Designing an antibody Fv against a cupin type-2 domain-containing protein

Target: MADGGMTVTKFESKSHNNPDEVRSPDKTRVEVVRLPGFTLGRLNMEPGWKWSECVKPVVKTDSCQVSHVGYVVSGTLTVKMNDGTQKTFEPGTSYTIPPGHDAWVEGNERFVCIEVMSAEQFAKPA

Starting Fv, with heavy chain (HC) and light chain (LC) each numbered sequentially: VH: QVQLQQSDAELVKPGASVKISCKASGYTLTNLFIHWAKQKPEQGLEWIGYIDSEYGITKYNEKFKGKATLTADKSSSTAYMQLNSLTSEDSAVYFCKRTTIKHWGQGTTLTVSS VL: DIQMTQSPASLSVSVGETVTITCRASENVFNFLAWYQQKQGKSPQLLVYAADTLGDGVPSRFSGSGSGTQYSLKINSLQSEDFGSYYCQHTFTAPETFGGGTRLEIK

Co-folded model of the target and the binder:
Amino acid sequence: MADGGMTVTKFESKSHNNPDEVRSPDKTRVEVVRLPGFTLGRLNMEPGWKWSECVKPVVKTDSCQVSHVGYVVSGTLTVKMNDGTQKTFEPGTSYTIPPGHDAWVEGNERFVCIEVMSAEQFAKPA
Amino acid sequence: QVQLQQSDAELVKPGASVKISCKASGYTLTNLFIHWAKQKPEQGLEWIGYIDSEYGITKYNEKFKGKATLTADKSSSTAYMQLNSLTSEDSAVYFCKRTTIKHWGQGTTLTVSS
Amino acid sequence: DIQMTQSPASLSVSVGETVTITCRASENVFNFLAWYQQKQGKSPQLLVYAADTLGDGVPSRFSGSGSGTQYSLKINSLQSEDFGSYYCQHTFTAPETFGGGTRLEIK
Repeated sequence: MADGGMTVTKFESKSHNNPDEVRSPDKTRVEVVRLPGFTLGRLNMEPGWKWSECVKPVVKTDSCQVSHVGYVVSGTLTVKMNDGTQKTFEPGTSYTIPPGHDAWVEGNERFVCIEVMSAEQFAKPA
Repeated sequence: QVQLQQSDAELVKPGASVKISCKASGYTLTNLFIHWAKQKPEQGLEWIGYIDSEYGITKYNEKFKGKATLTADKSSSTAYMQLNSLTSEDSAVYFCKRTTIKHWGQGTTLTVSS
Repeated sequence: DIQMTQSPASLSVSVGETVTITCRASENVFNFLAWYQQKQGKSPQLLVYAADTLGDGVPSRFSGSGSGTQYSLKINSLQSEDFGSYYCQHTFTAPETFGGGTRLEIK
């Protein structure tokens, strides 16, 4: 049985337009909302964004080591794993990304996604 | 490259309001986050706040809540800062800039004088 | 709010000398730390971001270092064009406060 153990005991809401925390690496804005039992992030990356150029300087790791579970709201993101596997995510895509990757925004539109739990760690040094 | 062009210097009377503009070129404004800062003569820099025009989100330094109002016009790629109830303490150079890296506007000098 | 304490407030040094300017944050800013140079009457210009990464086109005589709450800007072999004011800024959380500044005078 999946740990299906997410039990929600409180009826609460909060808009990502008024988040609990904002993190802003270069070309990036992460809006963190903390709800009872879990955290959601709305991630915004400008055109020209690349993890190794925009986030790596602050986190100081060779590649992104965060696990991601998310959904693409708009824009297009290419993710390259350290083993060379590569996928491009378009709007309406749900995804998981294990540790050990780089990523970049394609085209001239802002990339926007919603991520579960990983927002606590994104663009934050250990 | 991205350029941020600010409106010309302003001379205004105490109690008035002023609206300073920051026009972005090279990218559409909705793809950028615009921050504002204040610098009085012989003094340091103060962060005022930012705007994300895509969502209409603003965040303000508490010191400037009620004094500054940040807006944007997507169609003209222009961000605005309105300063209300002006006093001589508001006389300063005001800068717009992108998120933390590289590109600052040239500054707009505001003089509040009777 | 995170306070940035910058020192020294001013320096008077000769061309060819090495200068170190420091910023201390009241809380960890996790390398979200930038350094700017400002000439009189001009906008600030980026020198260093992410604590130790040089901005494009910045001479290699500039370097940044530090982590946590302690950060430094170093200028090796000072040149006459390096006079002006220097500021640090954290960009970790709002408000994104600046240090009080350092006026560098060349003699």

Every structure and binding effect described here is a computed prediction, not a measurement.

1. The first variant is HC Y27→Q + HC I57→R. HC Y27, in CDR-H1, rests against target P47, and HC I57, in CDR-H2, against target N17. Predicted binding is sharply reduced, and the starting Fv remains the working design. The variant has no reliable modelled pose, so its contacts cannot be read. Glutamine gives up a ring suited to stacking on proline, and arginine brings positive charge toward target R29, R42 and R110. Either could be responsible.

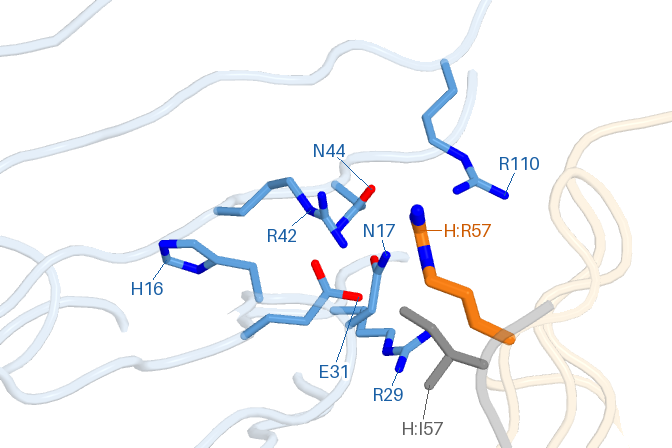
HC I57→R near target N17, R29, R42 and R110, with the old side chain gray, the new one orange and target residues blue. Here and below, any dashes link polar atoms that lie close in one sampled model; only those that persist from model to model count as bonds in the text.

2. In HC D52→Q + LC N31→W, the CDR-H2 aspartate starts out in salt bridges with target R29 and R110, though also near target E31. LC N31, in CDR-L1, hydrogen-bonds to the backbone of target V58. The pair scores far below the working design and cannot be placed with confidence. Removing the charge between the arginines is a plausible cause, as is crowding by tryptophan.

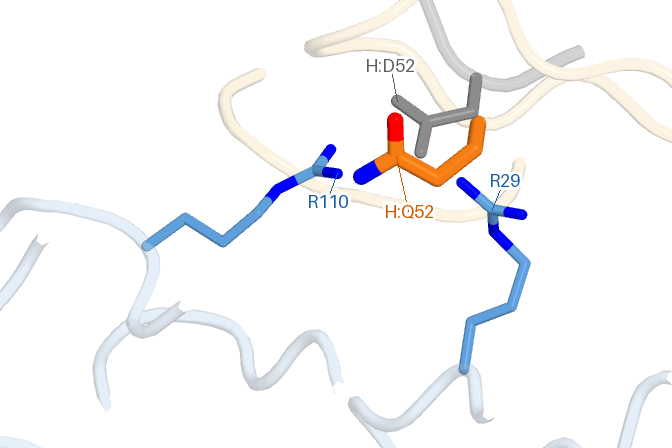
HC D52→Q with target R29 and R110, the variant overlaid on the earlier design's pose.

3. Next comes HC I101→K + LC A50→W. HC I101, in CDR-H3, only grazes target D26. LC A50, in CDR-L2, sits against target P57 and V58, and its backbone hydrogen-bonds to target K60. The mutations are expected to hurt binding badly, and no dependable pose emerges. Alanine's snug position may leave no room for an indole, though the lysine could also contribute.

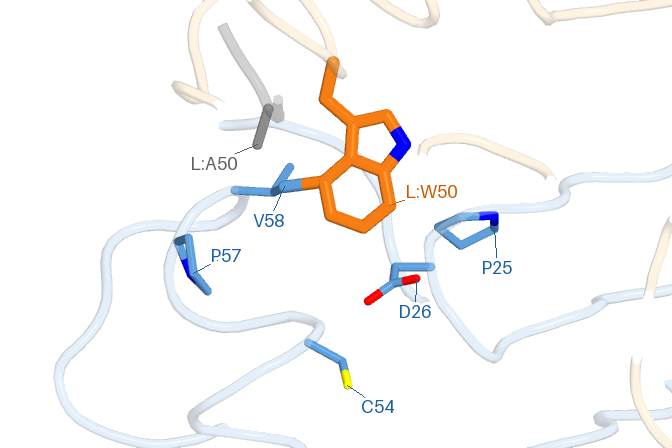
LC A50→W with target P25, D26, P57 and V58.

4. HC T100→S + HC K102→R alters two CDR-H3 residues, neither in steady contact with the target. Predicted binding is improved, and both mutations enter the working design. HC R102 forms a salt bridge with target D26, while HC S100 brushes target D26 and K27. LC Y49 gains a hydrogen bond to the backbone of target E53, and LC N31 loses its bond to target V58. Arginine's broad guanidinium may engage the carboxylate where lysine does not, but the serine's share is not separated out.

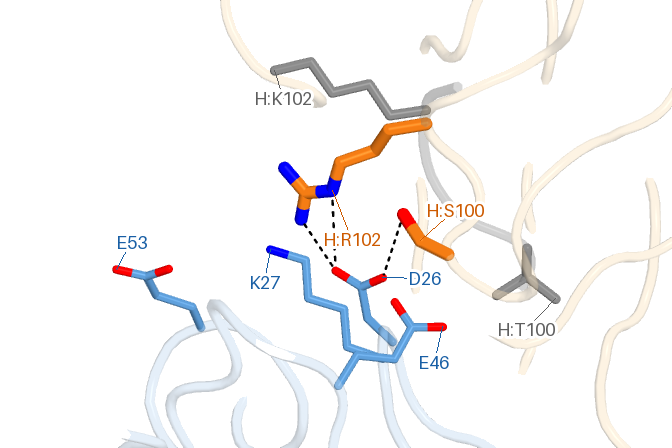
HC T100→S + HC K102→R with target D26, K27, E46 and E53, the old binder overlaid on the new pose.

5. This variant combines HC N31→D + HC Y50→E + LC D52→N. HC N31, in CDR-H1, touches target P47, E109 and R110 and hydrogen-bonds to the backbone of target N108 and R110. HC Y50, in CDR-H2, lies against target R29 and hydrogen-bonds to it. LC D52, in CDR-L2, pairs with target K60. Predicted binding falls steeply, with no trustworthy pose. Each mutation has a possible cost: a hydrogen-bond donor replaced by an acid near target E109, a ring removed from beside an arginine, and a salt bridge neutralized.

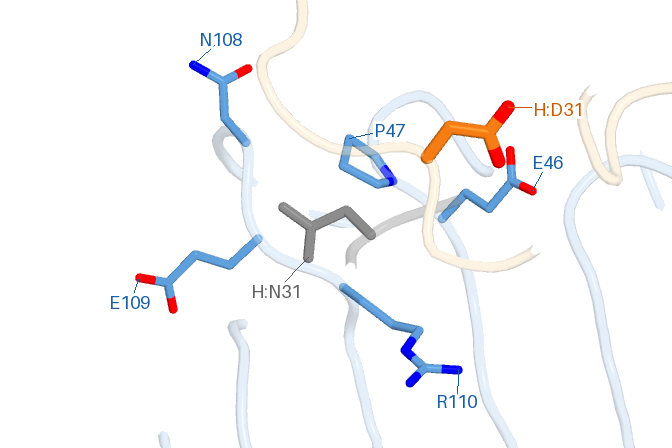
HC N31→D with target P47, N108, E109 and R110.

6. HC F33→D + LC A50→Y changes a CDR-H1 ring that contacts target T28, R29, N44, E46 and R110, along with the alanine against target P57 and V58. The variant scores far below the working design, and its placement is uncertain. Aspartate probably cannot cover the same surface, and it brings negative charge near target E46. Tyrosine, like tryptophan earlier, may be too large for LC position 50.

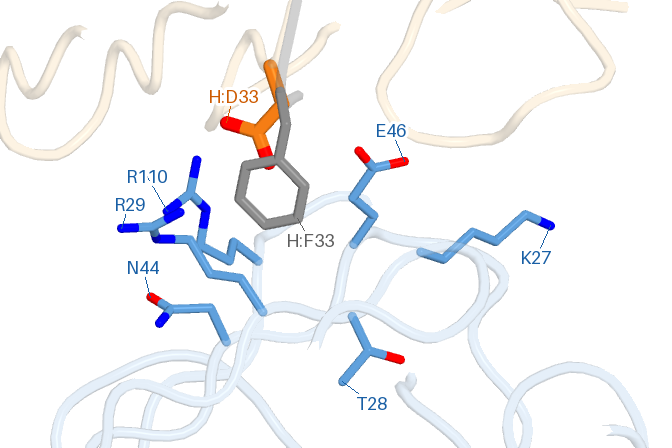
HC F33→D with target T28, R29, N44, E46 and R110, the variant overlaid on the earlier design's pose.

7. The mutations here are HC T30→S + HC S100→D + LC N31→T. HC T30, in CDR-H1, hydrogen-bonds through its backbone to target R110. HC S100 lightly touches target D26 and K27, and LC N31 now only skims target V58 and K60. Predicted binding is greatly reduced, and the model settles on no convincing pose. Repulsion between the new aspartate and target D26 or E46 is one possible reason.

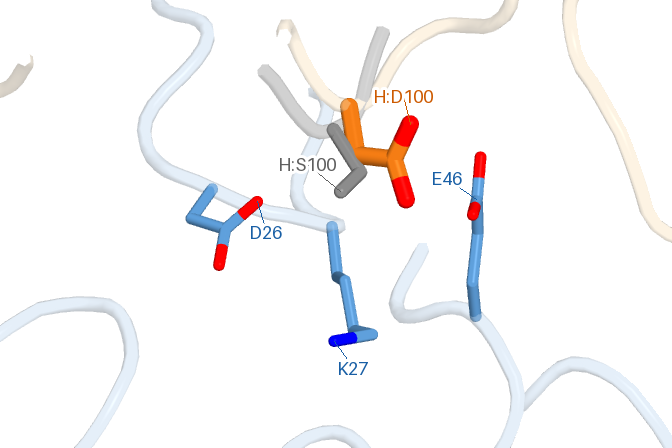
HC S100→D with target D26, K27 and E46.

8. HC T30→S returns, in HC T30→S + LC F32→Y. The threonine has its backbone bond to target R110, and LC F32, in CDR-L1, lies against target S24, P25 and V58. This pair is expected to help binding, and both mutations are kept. LC Y32 contacts target R23, P25 and V58 and adds a hydrogen bond to the backbone of target A123, while HC S30 touches target R110 only lightly. LC N31 regains its bond to target V58, and LC Y49 loses its bond to target E53. The added hydroxyl is the likelier source of the gain, since it supplies a polar anchor without sacrificing the ring. The result also suggests that HC T30→S was not the main problem in variant 7.

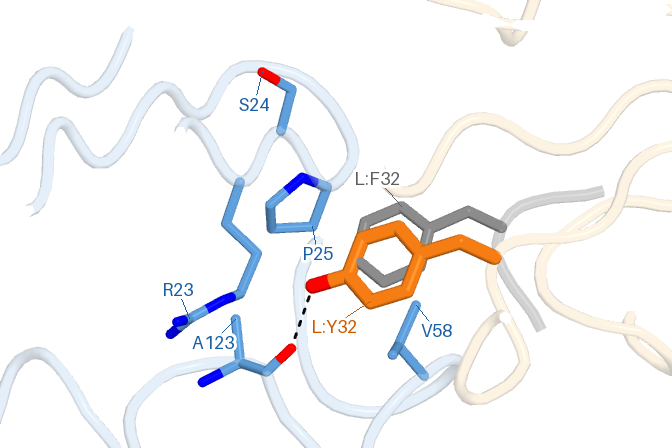
LC F32→Y with target R23, S24, P25, V58 and A123.

9. In HC E54→L + HC T99→Q + LC A94→E, the CDR-H2 glutamate rests against target R110. HC T99 and LC A94, in CDR-H3 and CDR-L3, have no lasting target contacts. Predicted binding is essentially unchanged, so the working design stays. HC L54 still meets target R110, HC Q99 skims target S24 through R29 and E46, and LC E94 forms a salt bridge with target R29. A new ion pair need not bring a net gain, perhaps because charged groups must shed water to form it, or because another mutation offsets it.

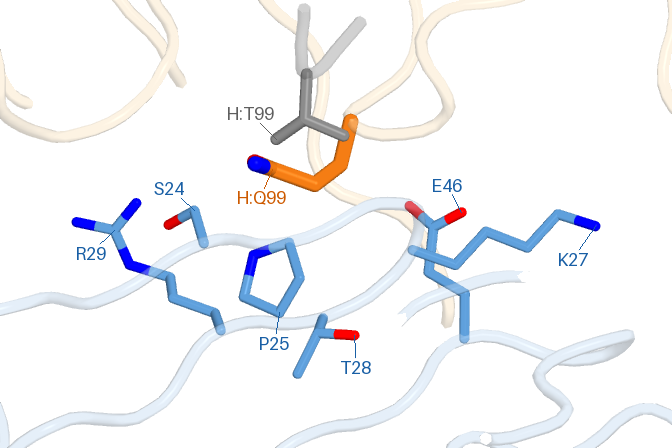
HC T99→Q with target S24, P25, K27, T28, R29 and E46.

10. HC F33→Y + LC T53→D acts on the phenylalanine, now mainly against target R29, and a CDR-L2 threonine at the edge of target P57. The variant scores far below the working design. HC Y33 still meets target R29 and LC D53 rests on target P57, while HC Y55 loses its packing against target N44. These small shifts do not explain so large a drop. A poorly accommodated hydroxyl or a charge pressed against proline may be at fault.

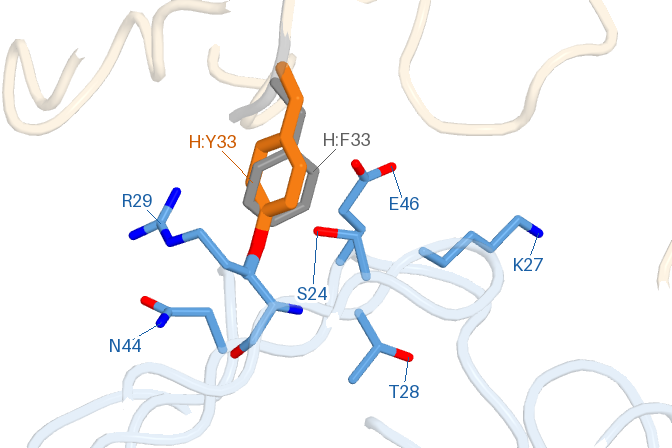
HC F33→Y with target T28, R29, N44 and E46.

11. Consider HC R98→K + LC F30→T. HC R98, in CDR-H3, forms a salt bridge with target E46, and LC F30, in CDR-L1, lies along target K124 and P125. The variant scores about level with the working design and is not carried forward. Lysine keeps the salt bridge, and threonine still reaches target P125. A positive charge seems sufficient at the first position, and the ring seems dispensable at the second.

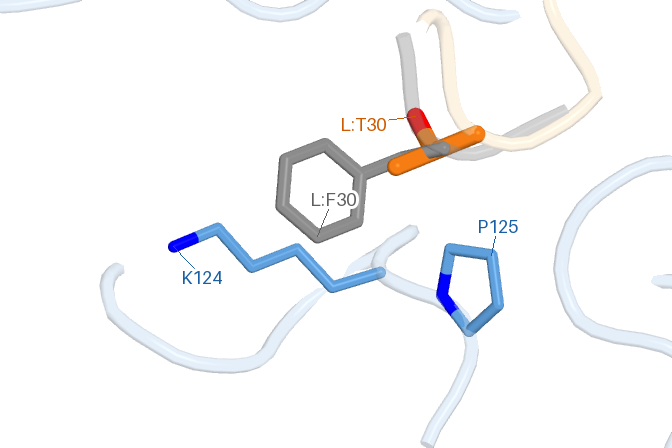
LC F30→T with target K124 and P125.

12. HC F33→D + LC D52→Q replaces the ring against target R29 and the acid paired with target K60. Predicted binding is much reduced, and no credible pose is found. Each mutation echoes an earlier loss: aspartate at HC position 33 in variant 6, and a neutral amide at LC position 52 in variant 5. Both the ring and the charge may matter, though neither is tested alone.

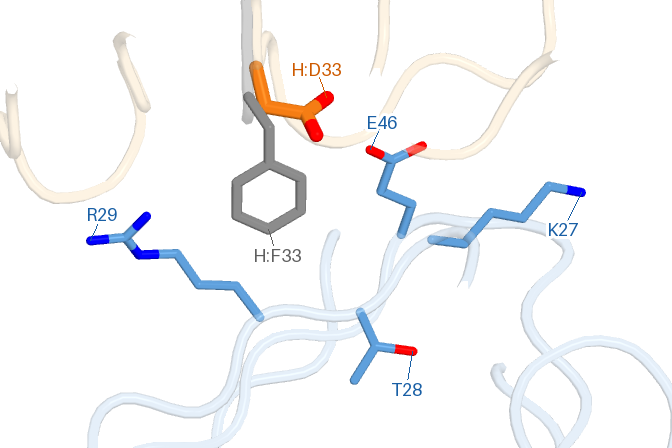
HC F33→D with target K27, T28, R29 and E46, the variant overlaid on the earlier design's pose.

13. In HC T99→Q + HC I101→G + LC D52→E, the threonine has no steady partner, the isoleucine now lies against target D26, and the aspartate pairs with target K60. The variant scores above the working design and replaces it. HC Q99 hydrogen-bonds to the backbone of target T28, HC G101 makes no steady contact, and LC E52 keeps the salt bridge. HC F33 gains contact with target N44, although HC R102 nears the like charge of target K27 and LC N31 lets go of target V58. The same glutamine came with no net gain in variant 9, so glycine may let the loop settle where that bond can form. The longer acid could also contribute.

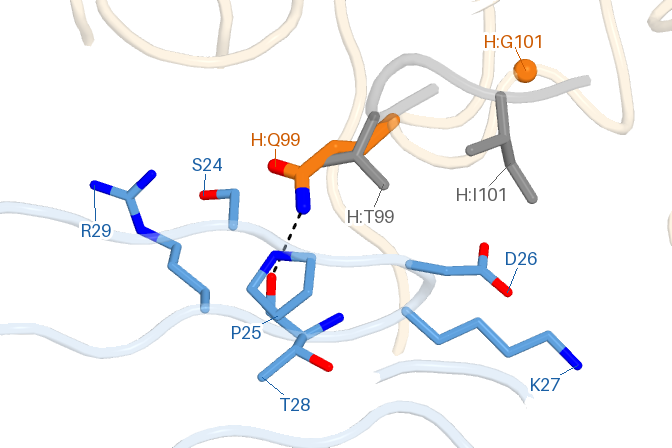
HC T99→Q + HC I101→G with target D26, K27, T28 and R29.

14. HC Y55→D + LC E52→D + LC G55→A involves a CDR-H2 tyrosine that lies across target R42 and N44 and hydrogen-bonds to the latter. LC E52 pairs with target K60, and LC G55, in CDR-L2, has no steady contact. The combination is expected to hurt binding severely. HC D55 forms a salt bridge with target R42, LC D52 retains target K60, and LC A55 makes no lasting contact. HC Y50 loses its hydrogen bond to target R29, and HC E54 leaves target R110. Since earlier working designs carry LC D52, the lost tyrosine is the leading suspect: an ion pair may not replace its broad contact.

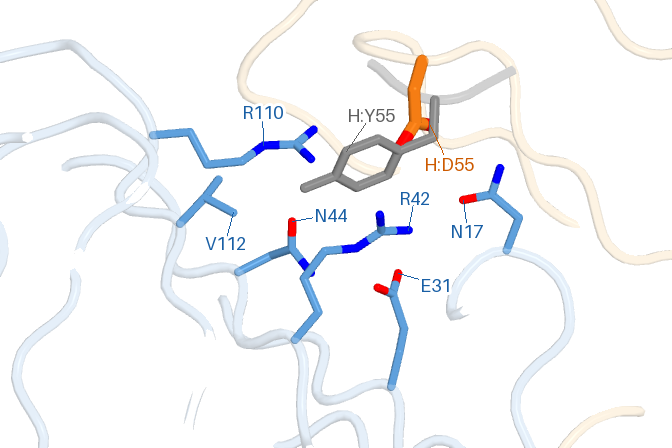
HC Y55→D with target E31, R42, N44 and R110.

15. In HC R98→N + LC Y32→L + LC Y49→N, the arginine pairs with target E46. LC Y32 covers target S24, P25 and V58 and bonds to the backbone of target A123. LC Y49, a framework residue, contacts target D26 and bonds to the backbone of target E53. Predicted binding is strongly reduced. HC N98 and LC L32 only graze their former neighbors, and although LC N49 hydrogen-bonds to target D26, LC A50 loses target P57. Shorter side chains probably fail to span the interface, but the blame cannot be divided among them.

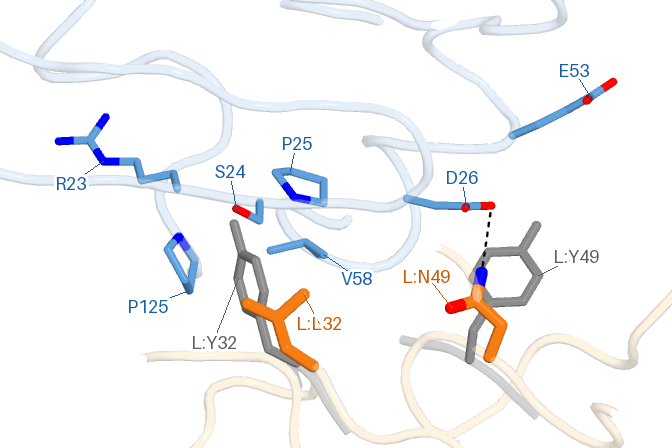
LC Y32→L + LC Y49→N with target S24, P25, D26, E53 and V58.

The best design is variant 13, which has a confidently modelled interface and predicted binding far above the start. It carries HC T30→S + HC T99→Q + HC T100→S + HC I101→G + HC K102→R + LC F32→Y + LC D52→E.

Final sequence: VH: QVQLQQSDAELVKPGASVKISCKASGYTLSNLFIHWAKQKPEQGLEWIGYIDSEYGITKYNEKFKGKATLTADKSSSTAYMQLNSLTSEDSAVYFCKRQSGRHWGQGTTLTVSS VL: DIQMTQSPASLSVSVGETVTITCRASENVFNYLAWYQQKQGKSPQLLVYAAETLGDGVPSRFSGSGSGTQYSLKINSLQSEDFGSYYCQHTFTAPETFGGGTRLEIK

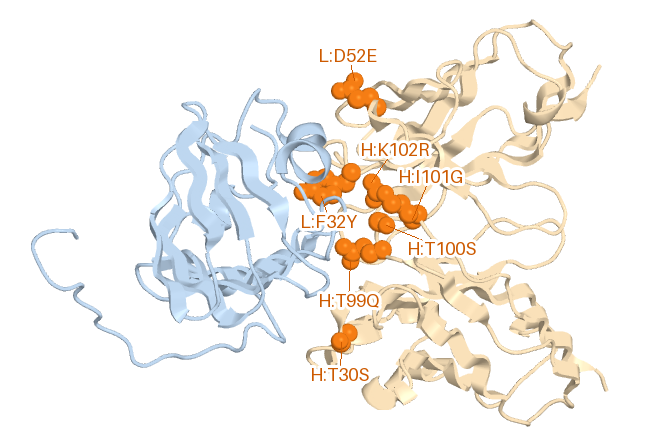
The final complex, with the target pale blue, the binder pale orange and side chains that differ from the start as orange spheres.

Against this target, the predictions favor aromatic contacts supported by well-placed charges, though each position is judged only in combination with others. Around target R29, R42 and N44, they favor HC F33, HC Y50 and HC Y55. Near target P47 and N108, they favor keeping HC Y27 and HC N31. Around target P25, P57 and V58, they favor LC Y32, whose hydroxyl can reach the target A123 backbone, with LC Y49 and a small LC A50.

The favored charges are HC D52 for target R110, an acid at LC position 52 for target K60, arginine or lysine at HC position 98 for target E46, and HC R102 for target D26. In CDR-H3, HC Q99 is favored for the target T28 backbone, alongside small HC S100 and HC G101. HC E54 and LC F30 appear more tolerant of change. The predictions argue against trading the central rings for acids, neutralizing the salt bridges, enlarging LC A50, or adding negative charge beside target D26 and E46.